# Reading the interface between a minibinder and ribosomal protein uL13

The starting design is an 83-residue minibinder that lays its second and third helices, with their adjoining loops, against large ribosomal subunit protein uL13. All structures and binding outcomes here are computed predictions, and none comes from an experiment.

Target: MVTVIDADGLLLGRMASIVAQRALAGEEIAIVNVEKAIVSGNKAQVLANYTTKRERGSREGGPFFPRRPDHIVKRTIRGMLPYKRERGIAAFKRIKTYIGVPMEFTGMETETLEAAHVDRLGNTRYVTIGAISNNLGAKY

Starting design: MRKEIEELIEILEKMDVKSFKDKMKVLDYFEKINDRIYNDIDLSEELYLEFAEVKAVLEDFPEFNDEHRKKVISFLKKVLELQ

The two are predicted to dock like this:
């Protein structure tokens, strides 16, 4: 069965690390509300950093850095898996990310990840993945 | 990529962990070598887990402290040993 994680208020990096480890252990994971996940830091600098990631990919002829919130989160998780190995590829396939809450998960129990929650940071600046996505020009 | 890793370690050793500007410098430099570490080096599964932790602490700047800095440096030195 799939574990449904609510990304609202979760720090992207910590959430992605936890999800990667659980997927390596065999867990099937759906992450909902990914646009509400956050990146800590000064808004202008966080947005500039992601703009640079997109521009760097374009100039180097590689795949574009993703614009959509669900793809951004999934790309971050991929970087935390041993993707060159069968275990990493299999773990990556166990993870699905969603903007909002899809119909098939409505009414299901969701899990929050206390270790990744913004409340651990106290009063700090952050930017949502949705805001980053909009700054990159995503339409979803 | 030995030289780039050594330069990043030097940046980390000299940084002020409370400075957002210094943290952004570290992140920018790390991004330049991240894909090469990920793609070009055959890391053990244990070292991959360290790599994931390094990326997590660098993604979440306000929690970055001296303990985290030491973890990043320790990881990078292990990568150098594979070079």
């Amino acid at each position: 069965m799939v574990t449904v994680i609510d990304a609202d208020g979760l720090l992207l990096g910590r959430m992605a690390s936890i999800v990667a480890q659980r997927a390596l252990a065999g867990e099937e994971i759906a992450i909902v509300n990914v646009e509400k996940a956050i990146v800590s830091g000064n808004k202008a600098q966080v947005l500039a950093n992601y703009t640079t990631k997109r521009e760097r990919g374009s100039r180097e002829g590689g795949p574009f850095f993703p614009r959509r919130p669900d793809h951004i989160v999934k790309r971050t998780i991929r970087g935390m898996l041993p993707y060159k190995r069968e275990r990493g590829i299999a773990a990556f396939k166990r993870i699905k990310t969603y903007i909002g809450v899809p119909m098939e998960f409505t009414g299901m129990e969701t899990e929050t990840l206390e270790a990744a929650h913004v409340d651990r940071l106290g009063n700090t600046r952050y930017v949502t993945i949705g805001a980053i996505s909009n700054n990159l020009g995503a339409k979803y | 990529m030995r030289k780039e890793i050594e330069e990043l370690i030097e940046i980390l050793e000299k940084m002020d962990v409370k400075s957002f500007k210094d943290k952004m410098k570290v992140l920018d430099y790390f991004e330049k070598i991240n894909d090469r570490i990920y793609n070009d080096i055959d890391l053990s599964e244990e070292l991959y887990l360290e790599f994931a932790e390094v990326k997590a602490v660098l993604e979440d700047f306000p929690e970055f402290n001296d303990e985290h800095r030491k973890k990043v440096i320790s990881f990078l030195k292990k990568v150098l040993e594979l070079q």

The binder meets a positively charged surface with acidic side chains: its Asp28, Glu31, Asp42, Glu45 and Glu53 pair with target Arg56, Lys53, Arg85, Arg87 and Arg14, respectively. Binder Tyr38, Tyr48, Ala52 and Lys55 gather around target Gly79 to Tyr83, where a helix runs into a loop. Each design edits the best binder so far, the incumbent, and is judged against it.

## Design 1

Is predicted binding increased, decreased or unchanged by Phe20Tyr/Lys55Thr?

Result: Decreased. In the incumbent, Phe20 rests against target Gln45, while Lys55 lies on target Gly79 and Met80 and hydrogen-bonds to the Gly79 backbone. Threonine may be too short to do likewise, but the variant cannot be placed reliably, so the cause stays open.

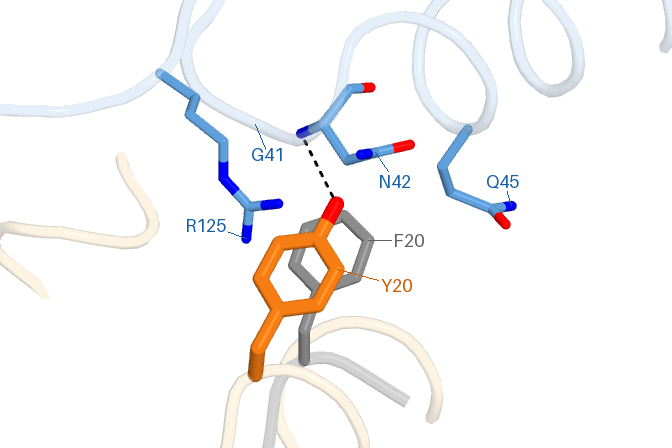
Phe20Tyr near target Asn42 and Gln45, with the old side chain gray, the new one orange and target residues blue. These views use one predicted model apiece and draw its polar contacts as dashes; the description keeps to bonds found in a majority of the models.

## Design 2

Does Glu59Arg/Glu63Val strengthen or weaken the modelled complex?

Result: It does neither. Arg59, on helix 3, stays against target Gly13 but gives up glutamate's contacts with target Leu12 and Tyr50. In the following loop, Val63 touches target Leu121 as its predecessor does. Neither negative charge seems essential, and the incumbent stays.

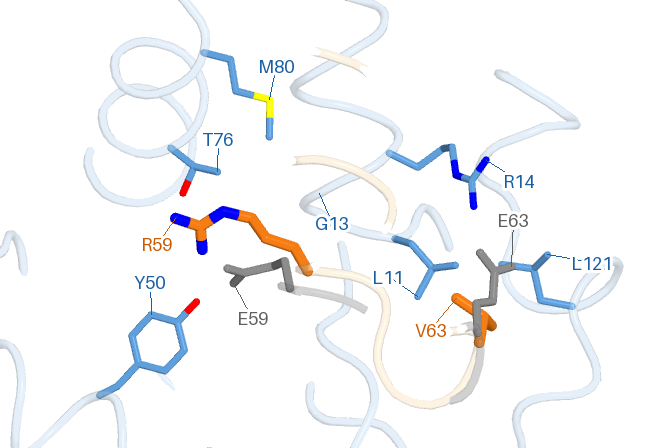
Glu59Arg/Glu63Val with target Gly13, Tyr50 and Leu121.

## Design 3

With Tyr38Asp/Phe61Ser, would you predict a stronger or weaker binder?

Result: Weaker, with no dependable placement on the target. The incumbent's Tyr38 leans on target Gly79 and Tyr83, and its Phe61 backbone bonds to target Ser40. Exchanging two rings for small polar groups plausibly costs packing, though the edits cannot be separated.

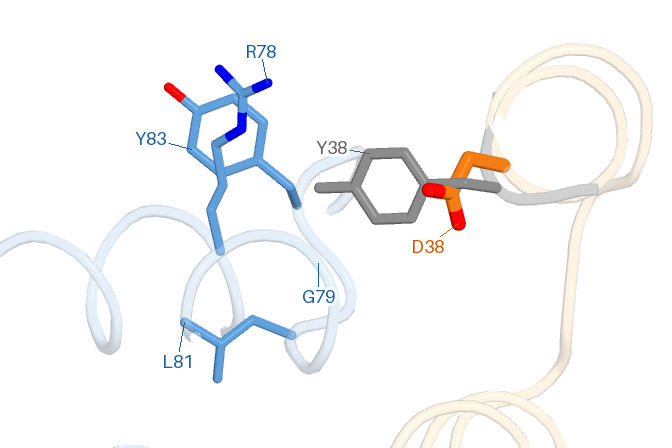
Tyr38Asp, laid onto the earlier design's pose, near target Gly79 and Tyr83.

## Design 4

Is Phe20Tyr/Asp42Asn predicted to bind more strongly or more weakly than the incumbent?

Result: Neither, about on par. Tyr20 still meets target Gln45, and loop residue Asn42 replaces a salt bridge to target Arg85 with a hydrogen bond. The edits are not kept, but tolerance of Tyr20 here suggests that Lys55Thr is the trouble in design 1.

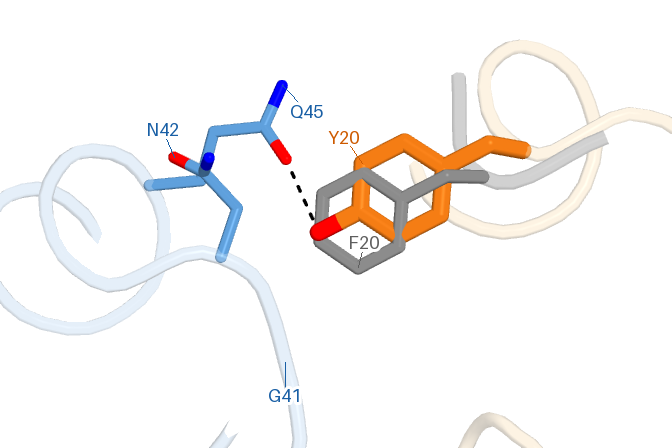
Phe20Tyr beside target Gly41, Asn42 and Gln45.

## Design 5

Should we expect Phe20Thr/Asp60His to leave binding intact, or change it?

Result: Leave it intact, by prediction. Thr20 has no lasting hold on target Gln45, while His60 keeps the loop's contact with target Leu11 and adds target Arg14. Either the losses and gains offset each other or they matter little. The incumbent stands.

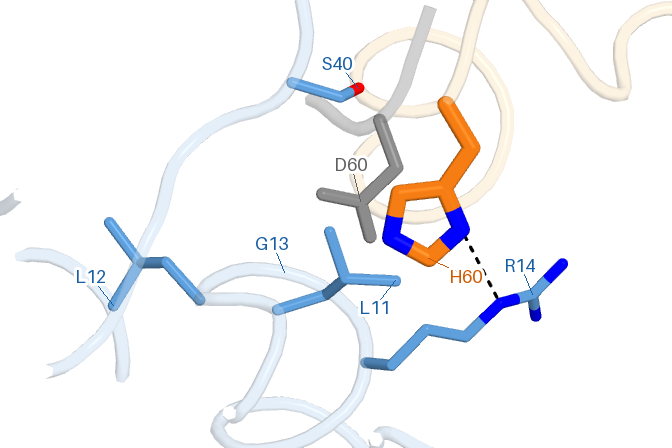
Asp60His near target Leu11, Arg14 and Ser40.

## Design 6

How would you classify predicted binding after Leu27Phe/Lys55Tyr: increased, decreased or unchanged?

Result: Decreased. The incumbent's Leu27 only grazes target Asn49, whereas its Lys55 fits against target Gly79 and Met80. A rigid ring may be a poor substitute for slender, flexible lysine, but without a trustworthy model of this complex, Phe27 cannot be cleared.

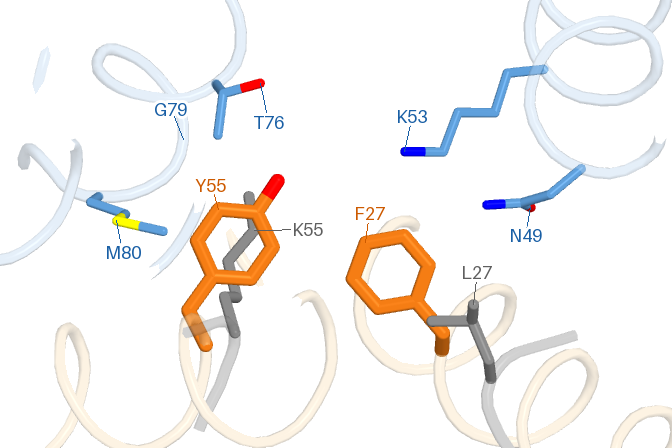
Leu27Phe/Lys55Tyr with target Asn49, Gly79 and Met80.

## Design 7

Does Asp28Tyr/Tyr38Leu strengthen or weaken the predicted complex?

Result: It strengthens it greatly, and this becomes the incumbent. On helix 2, Leu38 trades tyrosine's contacts for target Met80, Leu81 and Pro82, a nonpolar stretch suited to leucine. Tyr28 lies against target Arg56 in place of a salt bridge.

Nearby, binder Tyr48 shifts from target Pro82 to Leu24 and the Met80 backbone, while binder Lys55 lets go of target Gly79. Better nonpolar fit is a likely explanation, though the credit belongs to the pair.

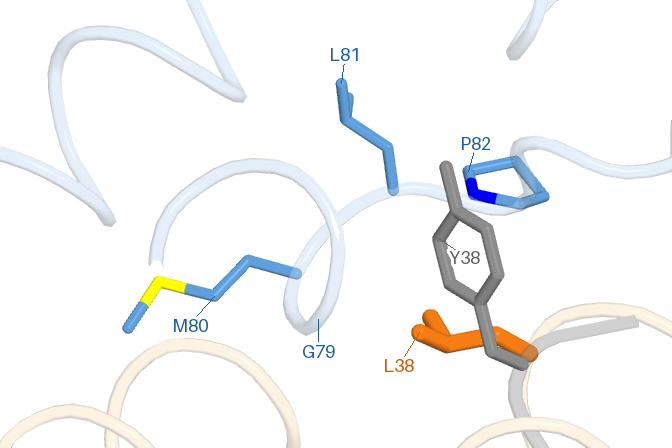
Tyr38Leu against target Met80, Leu81 and Pro82, with the old binder laid onto the new pose.

## Design 8

If we make Asn39Glu/Leu49Glu, would you expect a stronger or weaker binder?

Result: Much weaker in the prediction. Glu39 retains most of asparagine's contacts along target Pro82 to Arg85 but loses the hydrogen bond to the Tyr83 backbone. On helix 3, Glu49 scarcely reaches target Gln21, where leucine sits snugly, and binder Asp35 stops packing against target Tyr83. Extra negative charge apparently cannot make up for lost fit, even on a basic target.

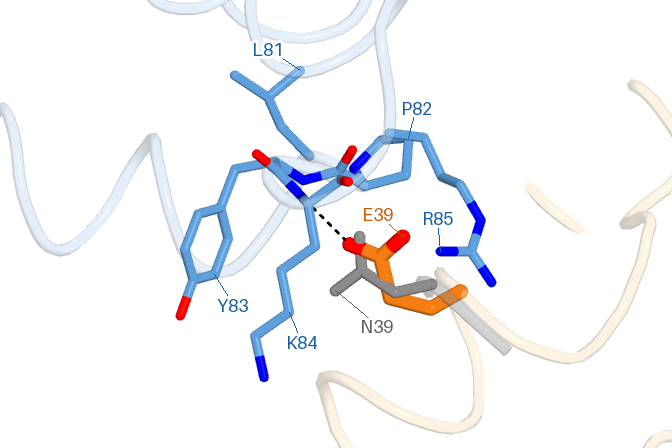
Asn39Glu along the target loop from Leu81 to Arg85.

## Design 9

Is Tyr28Phe/Lys55Ile a stronger or weaker predicted binder than the incumbent?

Result: Far weaker. Phe28 still meets target Arg56, and Ile55 still meets target Met80, so the direct contacts explain little. Elsewhere, binder Asn34 loses its bond to the target Gly79 backbone, and binder Ala56 leaves target Arg14. Another setback involving Lys55 suggests that lysine matters, although it has not been changed alone.

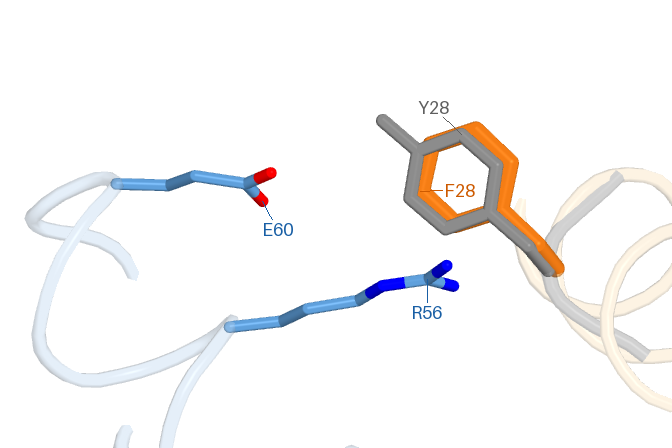
Tyr28Phe beside target Arg56 and Glu60.

## Design 10

Should Leu27Glu/Glu59Leu leave computed binding intact, or change it?

Result: Change it, for the better, and both edits carry forward. Where Leu27 hardly reaches the target, Glu27 hydrogen-bonds to target Asn49 and forms a salt bridge with target Lys53. Leu59 keeps the contact with target Gly13 using a nonpolar side chain. Giving a charge specific partners probably helps, and Leu59 may contribute too.

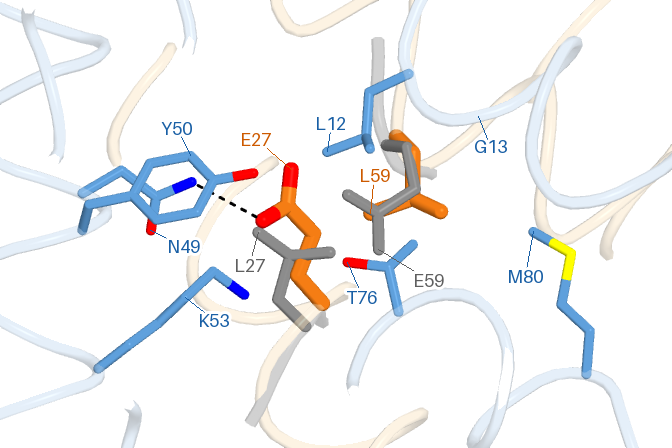
Leu27Glu/Glu59Leu with target Gly13, Asn49 and Lys53.

## Design 11

Does Asn39Arg/Phe51Tyr leave predicted binding increased, decreased or unchanged?

Result: Sharply decreased. Arg39 gives up asparagine's contact with target Pro82 and its bonds to the Tyr83 and Lys84 backbone. Position 51, previously marginal, now touches target Met80 and bonds to the Gly79 backbone, while binder Leu38 and Asn34 lose those respective contacts. Tyr51 may be displacing its neighbors, and arginine may be too bulky for its site.

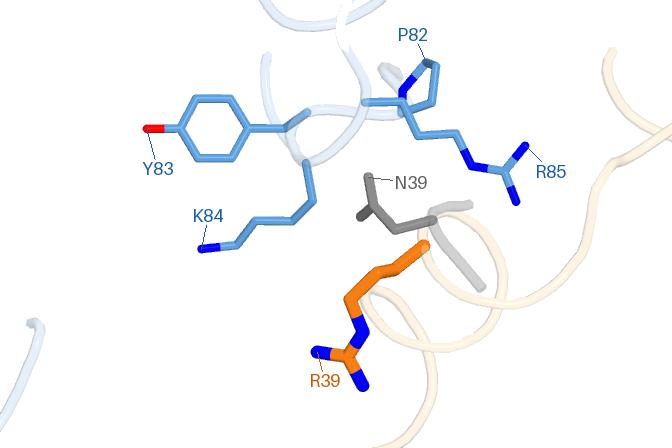
Asn39Arg beside target Pro82, Tyr83, Lys84 and Arg85.

## Design 12

Does Glu53Tyr/Ala56Asp strengthen or weaken the computed complex?

Result: It weakens it. In the incumbent, both helix 3 positions engage target Arg14, Glu53 by charge and Ala56 by packing. Tyr53 finds no stable partner, and Asp56 takes over the salt bridge while also bonding to that arginine's backbone. Binder Leu49 leaves target Gln21, so relocating the charge may disturb how the helix sits.

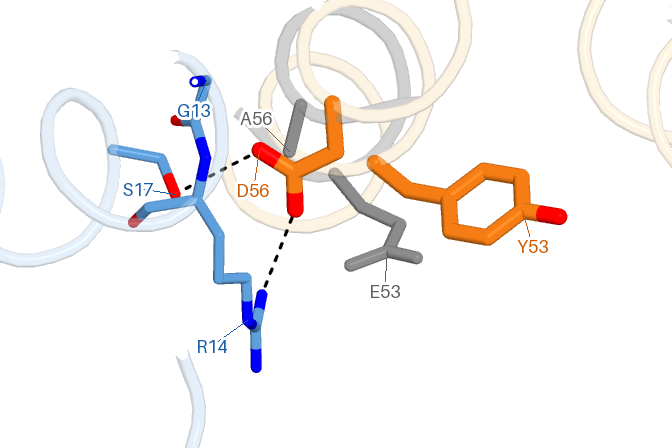
Glu53Tyr/Ala56Asp near target Gly13, Arg14 and Ser17.

## Design 13

Given Phe61Leu/Pro62Ala, would you call the modelled binder stronger or weaker?

Result: Stronger, and it becomes the incumbent. Leu61 gives up phenylalanine's contact with target Leu121 and only brushes target Asn49, while Ala62 stays on target Ser40. The gains lie next door: binder Asp60 exchanges target Leu11 and Gly13 for hydrogen bonds to Ser40, and binder Leu59 reaches target Thr76. Removing a bulky ring and a rigid proline may let the loop settle better.

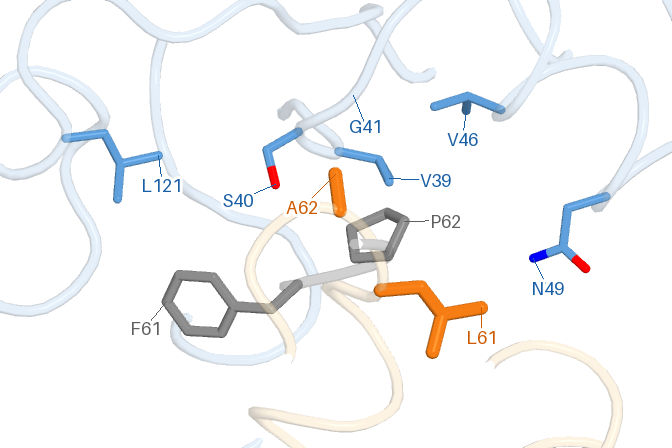
Phe61Leu/Pro62Ala with target Ser40, Asn49 and Leu121.

## Design 14

Is Phe20Ser/Asp35Leu expected to be a stronger or weaker binder than the incumbent?

Result: Far weaker. Ser20 replaces packing against target Gln45 with a hydrogen bond. Further along helix 2, Leu35 touches target Tyr83 but cannot hydrogen-bond to it as aspartate does. Since design 5 tolerates a small polar residue at position 20, suspicion falls more on Asp35Leu, though the backgrounds differ.

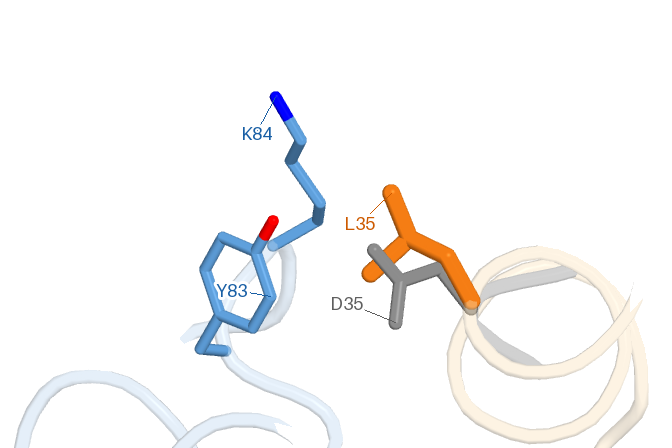
Asp35Leu beside target Tyr83 and Lys84.

## Design 15

Would you expect Tyr28Trp/Asp40Tyr to preserve binding, or change it?

Result: Predicted binding is preserved, and the incumbent stays. Trp28 covers target Arg56 without tyrosine's hydrogen bond to target Glu60, suggesting that the ring matters more than the hydroxyl. Position 40 remains at the fringe, near target Arg85.

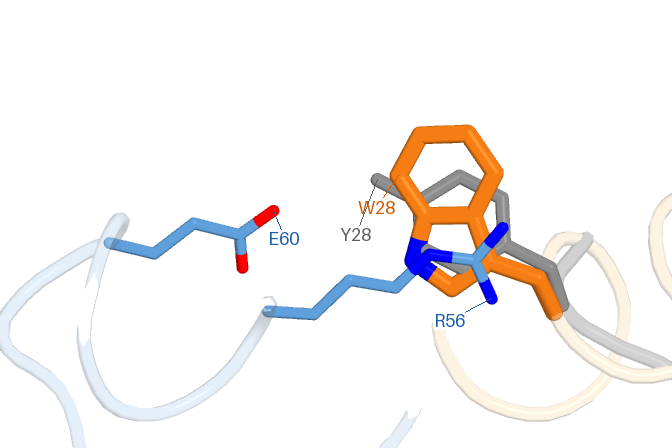
Tyr28Trp with target Arg56 and Glu60.

## Design 16

Is computed binding increased, decreased or unchanged with Phe20Leu/Ile41Asp?

Result: Decreased. Leu20 maintains the contact with target Gln45. Asp41 turns a glancing contact with target Arg85 into a salt bridge, but binder Asp42 loses its own, and binder Asn39 loses a bond to the target Tyr83 backbone. The bridge has merely moved, and these contacts do not clearly explain the decline.

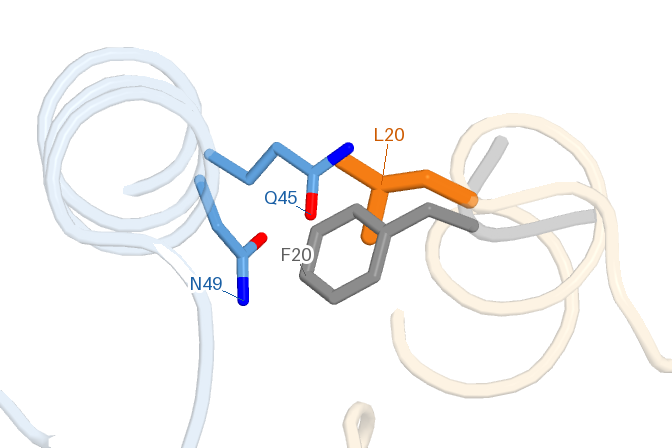
Phe20Leu near target Gln45 and Asn49.

## Design 17

Does Asn39Thr/Asp42Glu strengthen or weaken the modelled complex?

Result: Neither, so the incumbent remains. Thr39 keeps only the bond from its backbone to target Arg85, and Glu42 loses the salt bridge to that residue. New contacts, from binder Met24 to target Thr52 and binder Phe51 to target Met80, may compensate. Asparagine's hydrogen bonds thus look dispensable, and their loss alone is unlikely to explain designs 8 and 11.

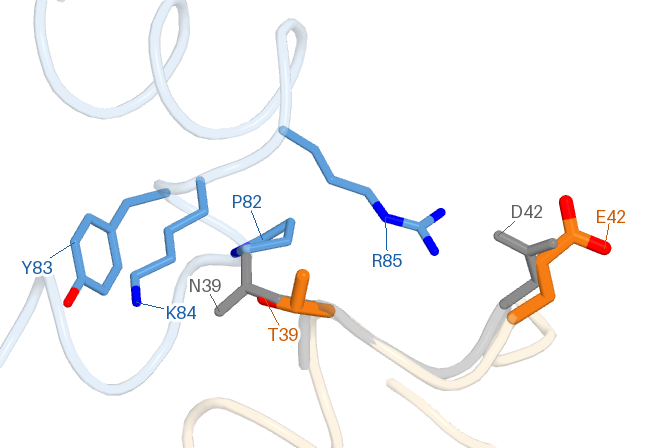
Asn39Thr/Asp42Glu along target Pro82 to Arg85.

## Design 18

Is Leu38Lys/Glu63Asn a stronger or weaker predicted binder than the incumbent?

Result: Far weaker. Lys38 bonds to the backbone of target Arg78 and Leu81 but loses leucine's contact with target Met80. Asn63 gives up a hydrogen bond to target Thr124. Because design 2 tolerates valine at position 63, the likelier cost is placing a charge at the largely nonpolar site around binder position 38.

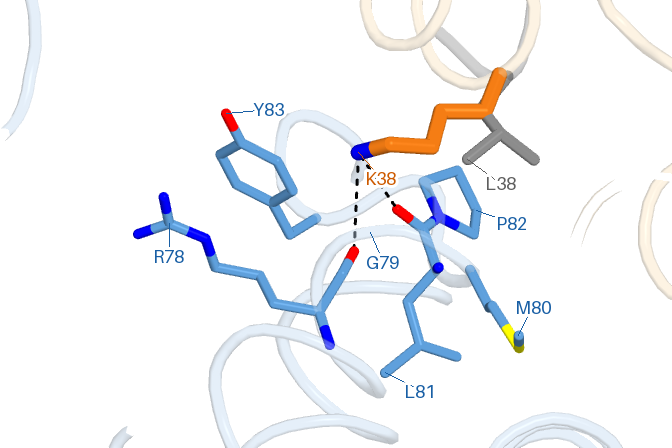
Leu38Lys among target Arg78, Met80, Leu81 and Pro82.

## What this target wants

The best overall is design 13, predicted to bind far better than the start, with a confidently modelled interface. It carries Leu27Glu/Asp28Tyr/Tyr38Leu/Glu59Leu/Phe61Leu/Pro62Ala.

Final design: MRKEIEELIEILEKMDVKSFKDKMKVEYYFEKINDRILNDIDLSEELYLEFAEVKAVLLDLAEFNDEHRKKVISFLKKVLELQ

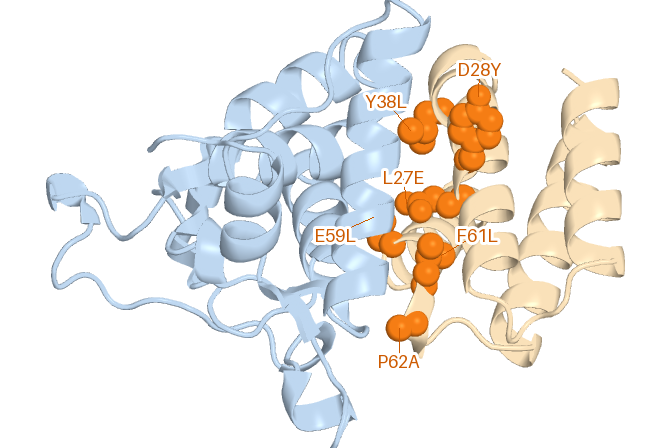
The whole final complex, with the target pale blue, the binder pale orange and side chains that differ from the start as orange spheres.

Since the edits come in pairs, preferences at single positions are inferences. On binder helix 2, the predictions favor leucine at 38 against target Met80 to Pro82, tyrosine or tryptophan at 28 over target Arg56, glutamate at 27 for target Asn49 and Lys53, and aspartate at 35 for target Tyr83. On helix 3, they favor Leu49 against target Gln21, Glu53 and Ala56 at target Arg14, Lys55 beside target Met80, and Leu59 at target Gly13 and Thr76. Leu61 and Ala62 appear to help the following loop engage target Ser40.

Binder positions 20, 40 and 42 accept some variation. The predictions argue against a charge at 38, long charged side chains at 39, replacing Lys55, and new polar contacts that only take a partner away from a neighbor.